Biochemist: This site on a bacterial alkaline-shock protein is largely helical, with leucine, isoleucine and methionine lying among arginines and glutamates. How does a nanobody cover the greasy parts without stripping water from charges that then have no partner?

The target sequence is: MVAHSRPPGKTTVAPEVLVTIARLTTLGIPGVNRLATYPGEVNRLFDRGASEGVKINVEDDKVYIDIYVILNRDVNVREVARNIQAQVARAITEMVGMEVGRVNVHIEDIQY

The starting nanobody is: EVQLVESGGGLVQAGGSLRLSCVASGISIRGKLMAWYRQPPGNERDWVATIGRSETAYADSVKGRFTVSRDNAKNTLYLQMNSLEPEDTATYYCWDFANDIWGQGTLVTVSS

Modelled complex:
């Protein structure tokens, strides 16, 4: 419970806002080059965020997030991944007011 | 000393416009995730808008009416507010996500 924390309970946020906030936050993390893009033509209409490197499911008022990234060369992969997890969870809680159930980070490639 | 100082608030009639400024000192805001929040009288702070490295996000209640931007040379974050409504009456705060630093706020009162 940090100062300025918001109570959980506002669950009427459009899914696109959640995806955008996760993208904005991830791209601001040192060591992140870009979000990974997907092949997923069949699932793109039903799996919002897959083509943007973020996959979000909301279940039991909790947000579950999968983030697919490409990292810069010469970074501590584990440290960057943990930072993404922490900051995305914090961003969703602070900006949207929803509880985060899990943030999974998938390192798809390293940019040389 | 890292500080954020908001200004530009005031009394405006419904349908009017205002531009808020948030001047940062002690840090550079270039490329950083910055946000605007507002606290209506007697209510909790609500997220308004976020600007990141290359994208922006808006709460549904302000989308299409408000625009967040920054001027890196002046180290200043802006919130352009158009088509103001009485429900926009609040104290507006800028926020540095990475350092969890808030400004002191600037009051906007929208009269009918």
């Amino acid at each position: 419970m940090v100062a300025h924390s918001r109570p959980p309970g506002k669950t009427t946020v459009a899914p696109e806002v959640l995806v955008t906030i996760a993208r904005l936050t991830t791209l601001g993390i040192p060591g992140v080059n870009r979000l990974a893009t997907y092949p997923g033509e069949v699932n793109r209409l039903f799996d919002r965020g897959a083509s943007e490197g973020v996959k979000i499911n909301v279940e039991d008022d909790k947000v579950y997030i999968d983030i697919y990234v490409i990292l810069n060369r010469d970074v501590n992969v584990r440290e960057v991944a943990r930072n993404i997890q922490a900051q995305v969870a914090r961003a969703i809680t602070e900006m949207v007011g929803m509880e985060v159930g899990r943030v999974n980070v998938h390192i798809e490639d390293i940019q040389y | 000393e890292v500080q954020l100082v908001e200004s530009g608030g005031g009394l405006v009639q419904a349908g009017g416009s205002l531009r808020l400024s948030c001047v940062a000192s002690g840090i550079s805001i270039r490329g950083k995730l910055m946000a605007w929040y507002r606290q209506p009288p007697g209510n909790e702070r609500d997220w308004v808008a976020t600007i990141g490295r290359s994208e922006t996000a808006y709460a549904d209640s302000v989308k299409g009416r408000f625009t967040v931007s920054r001027d890196n040379a002046k180290n200043t974050l802006y919130l352009q507010m158009n088509s103001l409504e009485p429900e926009d009456t609040a104290t507006y705060y800028c926020w540095d996500f990475a350092n969890d630093i808030w400004g002191q706020g600037t009051l906007v009162t929208v009269s009918s």

Structural biologist: The structures are computed, and each substitution's effect is inferred from the predicted interface, not measured. Numbering runs sequentially along each chain, with no antibody scheme.

At the start, the binder's Leu33, Trp47, Thr50, Trp95 and Phe97 gather around the target's Met95. The binder's Glu55 and Lys63 form salt bridges with the target's Arg23 and Glu16, respectively. Each variant is made from the current lead and compared with it.

Biochemist: What does Trp95Tyr do in the binder's CDR3?

Structural biologist: It ranks far worse than the starting design. The tryptophan rests against the target's Glu94 and Met95, while the tyrosine variant cannot be placed reliably. The smaller ring may give too little packing in this setting, but there is no trustworthy structure to check that against.

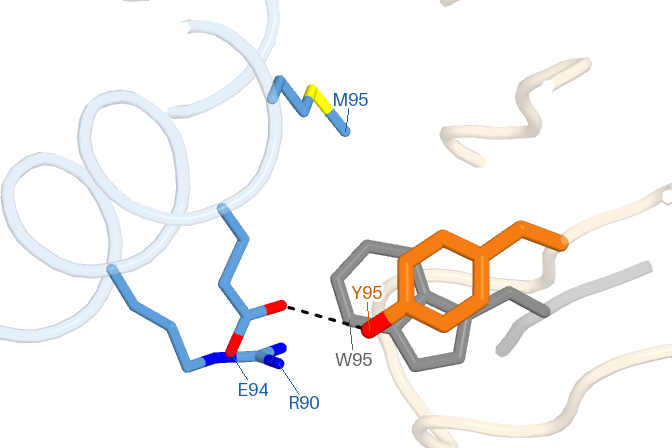
Trp95Tyr, with the old side chain in gray, the new one in orange, and the target's Arg90, Glu94 and Met95 in blue. Throughout, dashed lines are the polar contacts of just the one model drawn; the text counts only contacts that most of the models share.

Biochemist: And Glu55Leu/Thr56Val, in CDR2?

Structural biologist: That is a much poorer predicted binder, so the starting design stays. Glu55 pairs with the target's Arg23 and leans on its Leu24, while Thr56 only grazes Thr20 and Leu24. The variant has no dependable binding mode. Losing the salt bridge is a plausible cost, though the two substitutions cannot be separated.

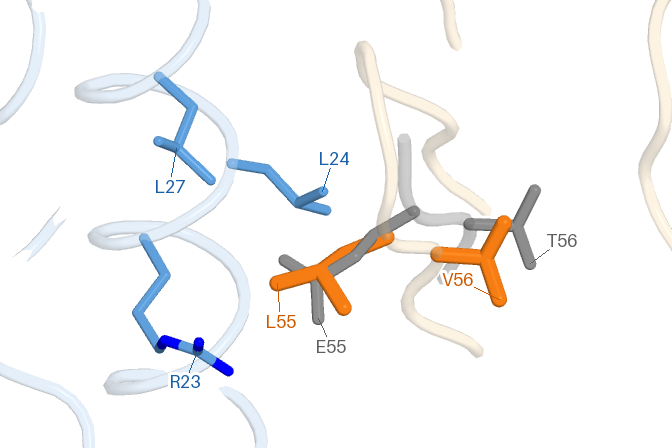
Glu55Leu/Thr56Val with the target's Arg23, Leu24 and Leu27.

Biochemist: How does Ala98Tyr fare in CDR3?

Structural biologist: It ranks better and becomes the current lead. Alanine just brushes the target's Arg90. Tyrosine reaches Thr25, Gly28, Ile29 and Gln87 on the target and hydrogen bonds to the Thr25 backbone. The gain probably comes from covering surface that a methyl group cannot reach, where a helix runs into a loop. A ring with a polar tip suits that mix of nonpolar and polar groups.

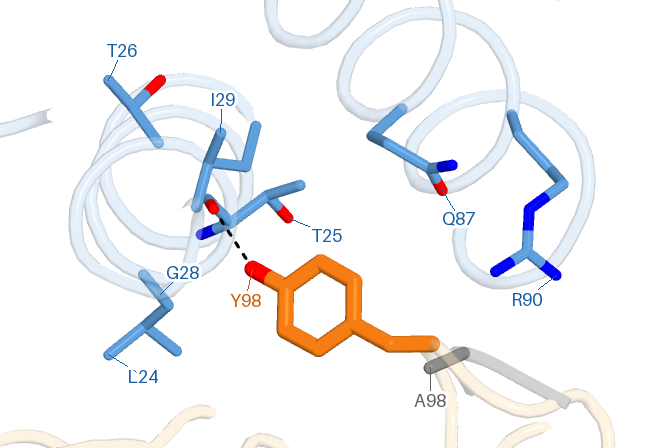
Ala98Tyr among target residues including Thr25, Gly28, Ile29 and Gln87.

Biochemist: What about its neighbor, with Phe97Tyr?

Structural biologist: The variant ranks far worse. Phe97 nestles among the target's Thr25, Gln87, Arg90, Ala91 and Met95, with its backbone hydrogen bonded to Arg90. Tyrosine makes new hydrogen bonds to the Gln87 side chain and the backbones of Gln87 and Ala91. However, the bond to Arg90 goes, and the binder's rings at 97 and 98 both lose their packing against Thr25. I infer that accommodating the hydroxyl disturbs the fit by more than the new bonds repay.

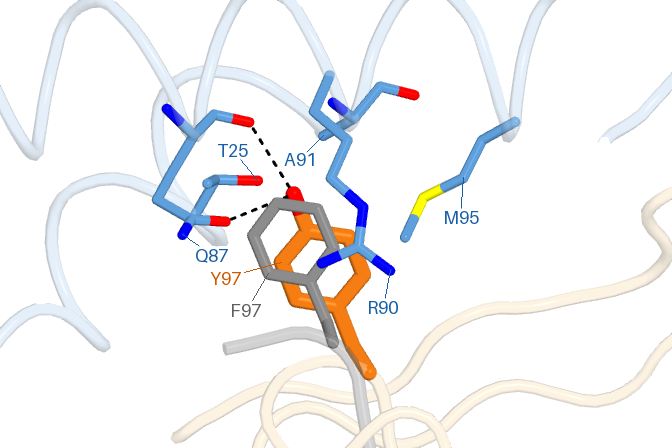
Phe97Tyr with the target's Thr25, Gln87, Arg90, Ala91 and Met95.

Biochemist: What happens with a different ring at 98, Tyr98His?

Structural biologist: Predicted binding is much poorer. Histidine only skims the target's Gly28, Ile29, Gln87 and Arg90, without tyrosine's packing or its bond to Thr25. The smaller, more polar ring seems unable to fill the space. Elsewhere, the binder's Glu44 and Lys63 gain salt bridges to the target's Arg6 and Glu16, and Ala57 meets the target's Thr20, but these do not compensate.

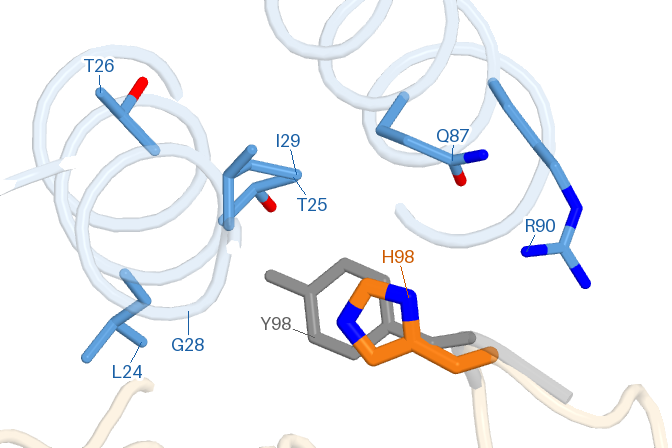
Tyr98His beside target residues including Thr25, Gly28, Ile29, Gln87 and Arg90.

Biochemist: Back in CDR2, what comes of Ala57Val?

Structural biologist: It ranks about the same, so the current lead keeps alanine. Ala57 is only just within reach of the target's Thr20, Ile21 and Leu24. Valine settles against Val17 and Thr20 on that helix, and the binder's Glu55 also picks up Thr20. The branched side chain fits, but the added contact brings no clear benefit here.

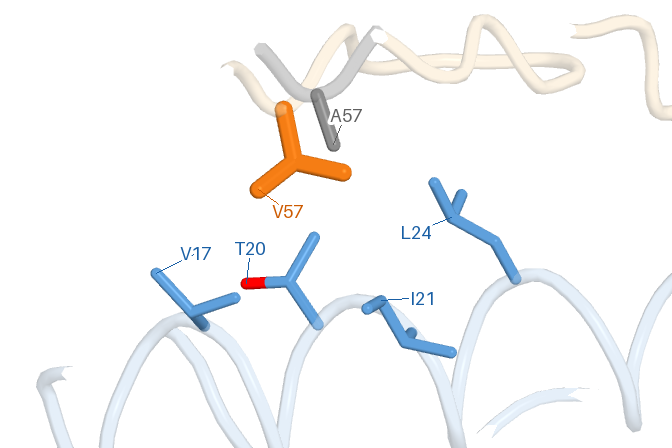
Ala57Val with the target's Val17, Thr20, Ile21 and Leu24.

Biochemist: And Arg53Tyr, in the same loop?

Structural biologist: That one ranks worse. Arginine lies against the target's Leu27, whereas tyrosine finds no lasting partner. The binder's Tyr98 also loses its packing against Thr25, and its Asp100 comes near the target's Glu94, putting two negative charges close together. A long, flexible side chain may follow this edge of the site more easily than a rigid ring.

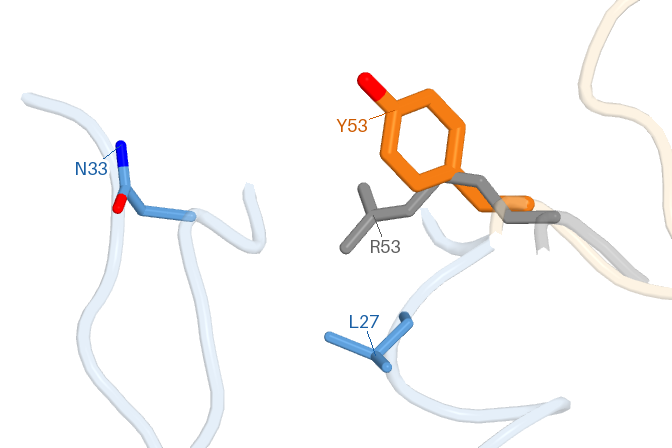
Arg53Tyr with the target's Leu27 and Asn33.

Biochemist: What about changing CDR1 and CDR2 together, with Leu33Gly/Ala57Val?

Structural biologist: The pair gives a far poorer predicted binder. In the current lead, Leu33 covers the target's Leu24 and Thr25, and Ala57 makes only glancing contact. The variant's position on the target is uncertain. Since Ala57Val alone is neutral, suspicion falls on glycine, which removes a hydrophobic side chain and loosens the backbone.

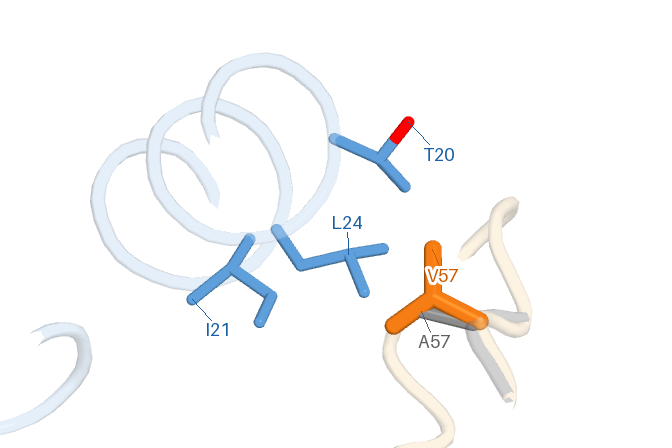
Ala57Val from Leu33Gly/Ala57Val, laid onto the earlier design's pose, with the target's Thr20, Ile21 and Leu24.

Biochemist: How does Thr50Val/Phe97Tyr do, spanning CDR2 and CDR3?

Structural biologist: It also ranks far worse. Thr50 and Phe97 both touch the target's Met95, and with both replaced no convincing complex emerges. Phe97Tyr is already very costly alone, so this says little about valine at 50, except that it offers no rescue.

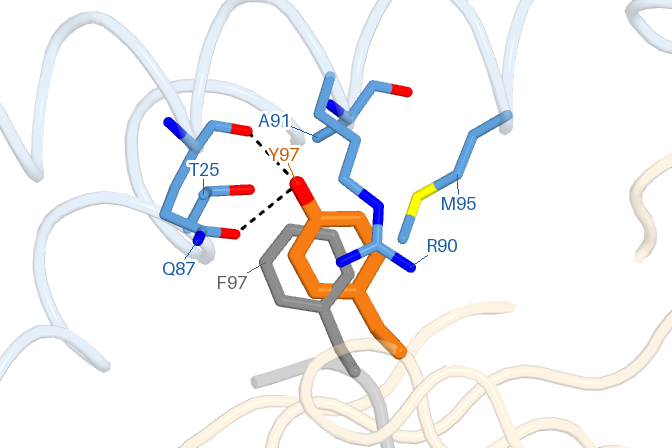
Phe97Tyr from Thr50Val/Phe97Tyr, with the target's Thr25, Gln87, Arg90, Ala91 and Met95.

Biochemist: And the combination Ala57Val/Trp95Tyr?

Structural biologist: This is a better predicted binder, and both substitutions enter the current lead. Val57 turns alanine's faint contact into packing against the target's Val17 and Thr20, and the binder's Glu55 gains Thr20 too. Where Trp95 leans on the target's Glu94, Tyr95 hydrogen bonds to Arg90 and Glu94, a role that suits a hydroxyl able to both accept and donate.

Ala57Val alone is neutral, and Trp95Tyr is very damaging in the starting design, which lacks Val57 and Tyr98. Perhaps Tyr95 helps only once other contacts hold the binder in place.

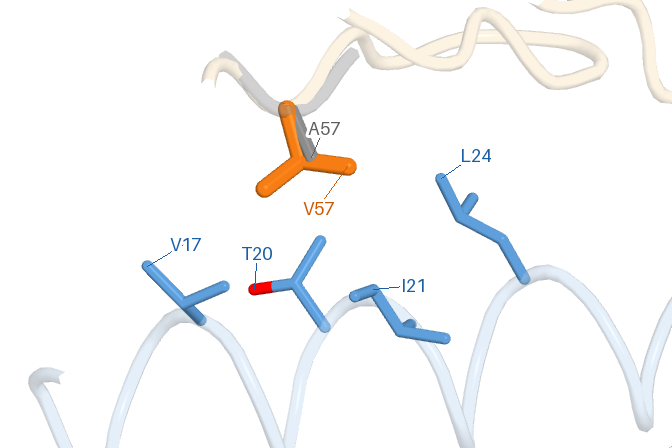
Ala57Val from Ala57Val/Trp95Tyr, with the target's Val17, Thr20, Ile21 and Leu24.

Biochemist: What does a positive charge in CDR3 do, with Tyr98Arg?

Structural biologist: It makes the design rank far worse. Tyrosine lies across the target's Gly28, Ile29 and Gln87 and bonds to the Thr25 backbone. Arginine exchanges all that for contact with Pro30. As with histidine, the likely cost is leaving the patch around Ile29 and Gln87 poorly covered.

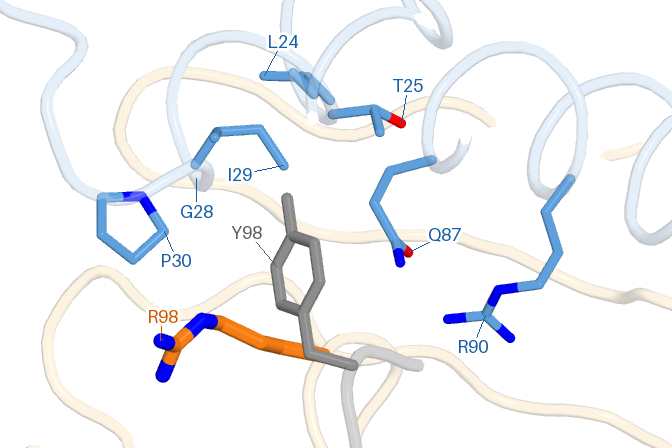
Tyr98Arg with target residues including Thr25, Gly28, Ile29, Pro30 and Gln87.

Biochemist: What about Leu33Val in CDR1?

Structural biologist: It ranks better and is carried forward. Leucine contacts the target's Leu24 and Thr25, and valine keeps only Leu24. Meanwhile, the binder's Thr50 gains the target's Leu24, and Val57 gains its Ile21. A shorter hydrophobic side chain may let its neighbors settle against the helix, while still supplying packing that glycine cannot.

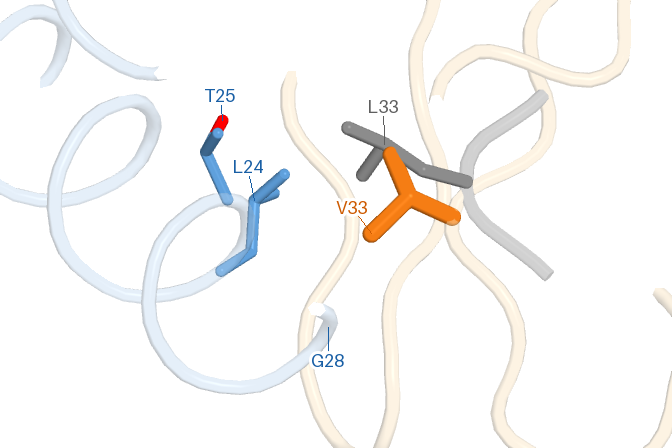
Leu33Val with the target's Leu24, Thr25 and Gly28.

Biochemist: How does Tyr95Trp/Tyr98Arg compare?

Structural biologist: It is a poorer predicted binder than the current lead. Binder position 95 trades a hydrogen bond to the target's Arg90 for packing against Glu94, and position 98 leaves Ile29 and Gln87 for Pro30. In the framework, Tyr37 gains a bond to the target's Glu94 backbone and Trp47 reaches its Val17. Arginine's earlier showing makes it the likelier cause, but this pair isolates neither substitution.

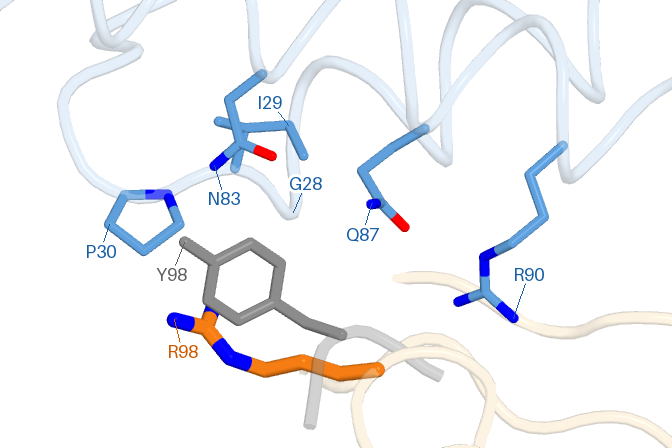
Tyr98Arg from Tyr95Trp/Tyr98Arg, with target residues including Ile29, Pro30, Gln87 and Arg90.

Biochemist: And Arg30Lys in the binder's CDR1?

Structural biologist: The ranking is essentially unchanged, and arginine stays. Neither side chain engages the target consistently, so swapping one positive residue for another presumably leaves the interface alone.

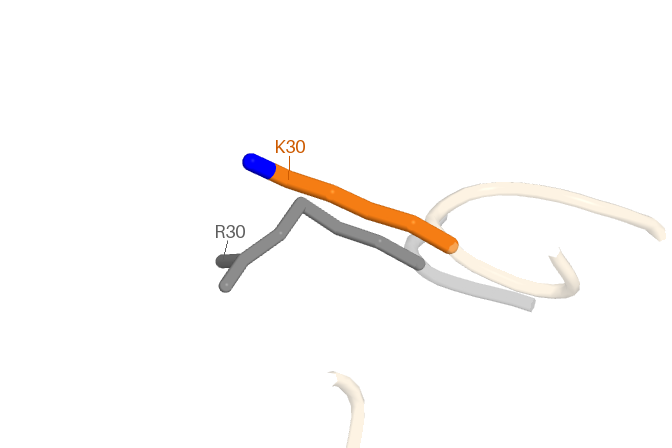
Arg30Lys, with no target residue close enough to be drawn.

Biochemist: What does Gly31Asn do next door?

Structural biologist: It comes out about level with the current lead and is not kept. Neither glycine nor asparagine holds a contact with the target. The binder's Tyr98 picks up the target's Asn83, with no evident benefit.

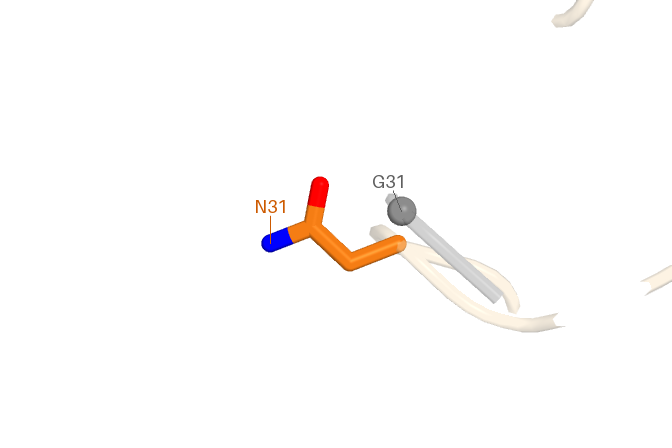
Gly31Asn, with no target residue near enough to show.

Biochemist: And Tyr95Phe/Tyr98Arg in CDR3?

Structural biologist: That variant ranks far worse. It removes the hydroxyl that bonds to the target's Arg90 and the ring that covers Ile29 and Gln87, and no reliable arrangement is predicted. Tyr98Arg is very damaging by itself in an earlier lead, so the hydroxyl's share is unknown.

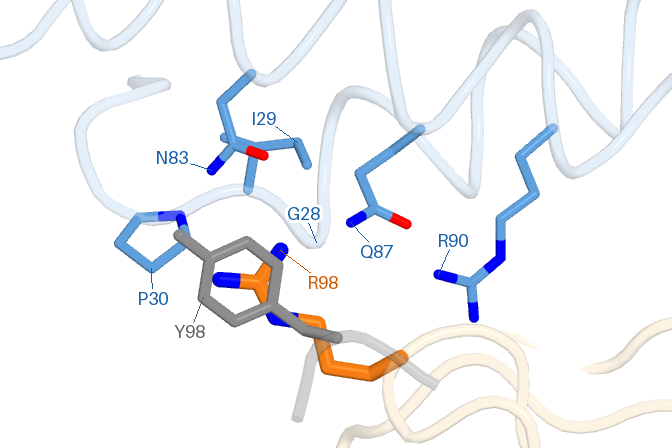
Tyr98Arg from Tyr95Phe/Tyr98Arg, with target residues including Ile29, Pro30, Gln87 and Arg90.

Biochemist: Which design comes out best overall?

Structural biologist: The one carrying Leu33Val/Ala57Val/Trp95Tyr/Ala98Tyr. It ranks far better than the start and its interface is predicted with confidence, though whether it really binds is unknown.

Its sequence is: EVQLVESGGGLVQAGGSLRLSCVASGISIRGKVMAWYRQPPGNERDWVATIGRSETVYADSVKGRFTVSRDNAKNTLYLQMNSLEPEDTATYYCYDFYNDIWGQGTLVTVSS

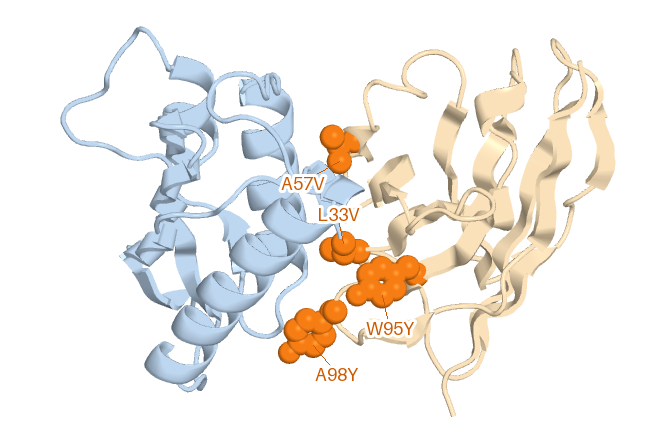
The whole final complex, with the target in pale blue, the binder in pale orange and the side chains that differ from the start as orange spheres.

Biochemist: So what does this target want from a binder?

Structural biologist: The predictions favor a closely fitted, mostly nonpolar center, with the binder's Trp47, Thr50 and Phe97 around the target's Met95, and Tyr98 covering the target's Ile29 and Gln87. They favor a compact hydrophobic residue at binder position 33, valine over leucine, against the target's Leu24. Val57, on the target's Val17, Thr20 and Ile21, and Tyr95, bonded to its Arg90, are favored as a pair with Tyr98 present. At the polar edge, the best design keeps Glu55 paired with the target's Arg23, and Arg53 bonded to the target's backbone at Leu27 and Asn33.

The predictions argue against a hydroxyl on the ring at 97, histidine or arginine at 98, and tyrosine at 53. Glycine at 33 and nonpolar replacements at 55 and 56 also look unfavorable, though that evidence comes from double substitutions. The changes tried at 30 and 31 make little difference. Extra hydrogen bonds and salt bridges are not expected to help when they come at the cost of the aromatic packing at 97 and 98.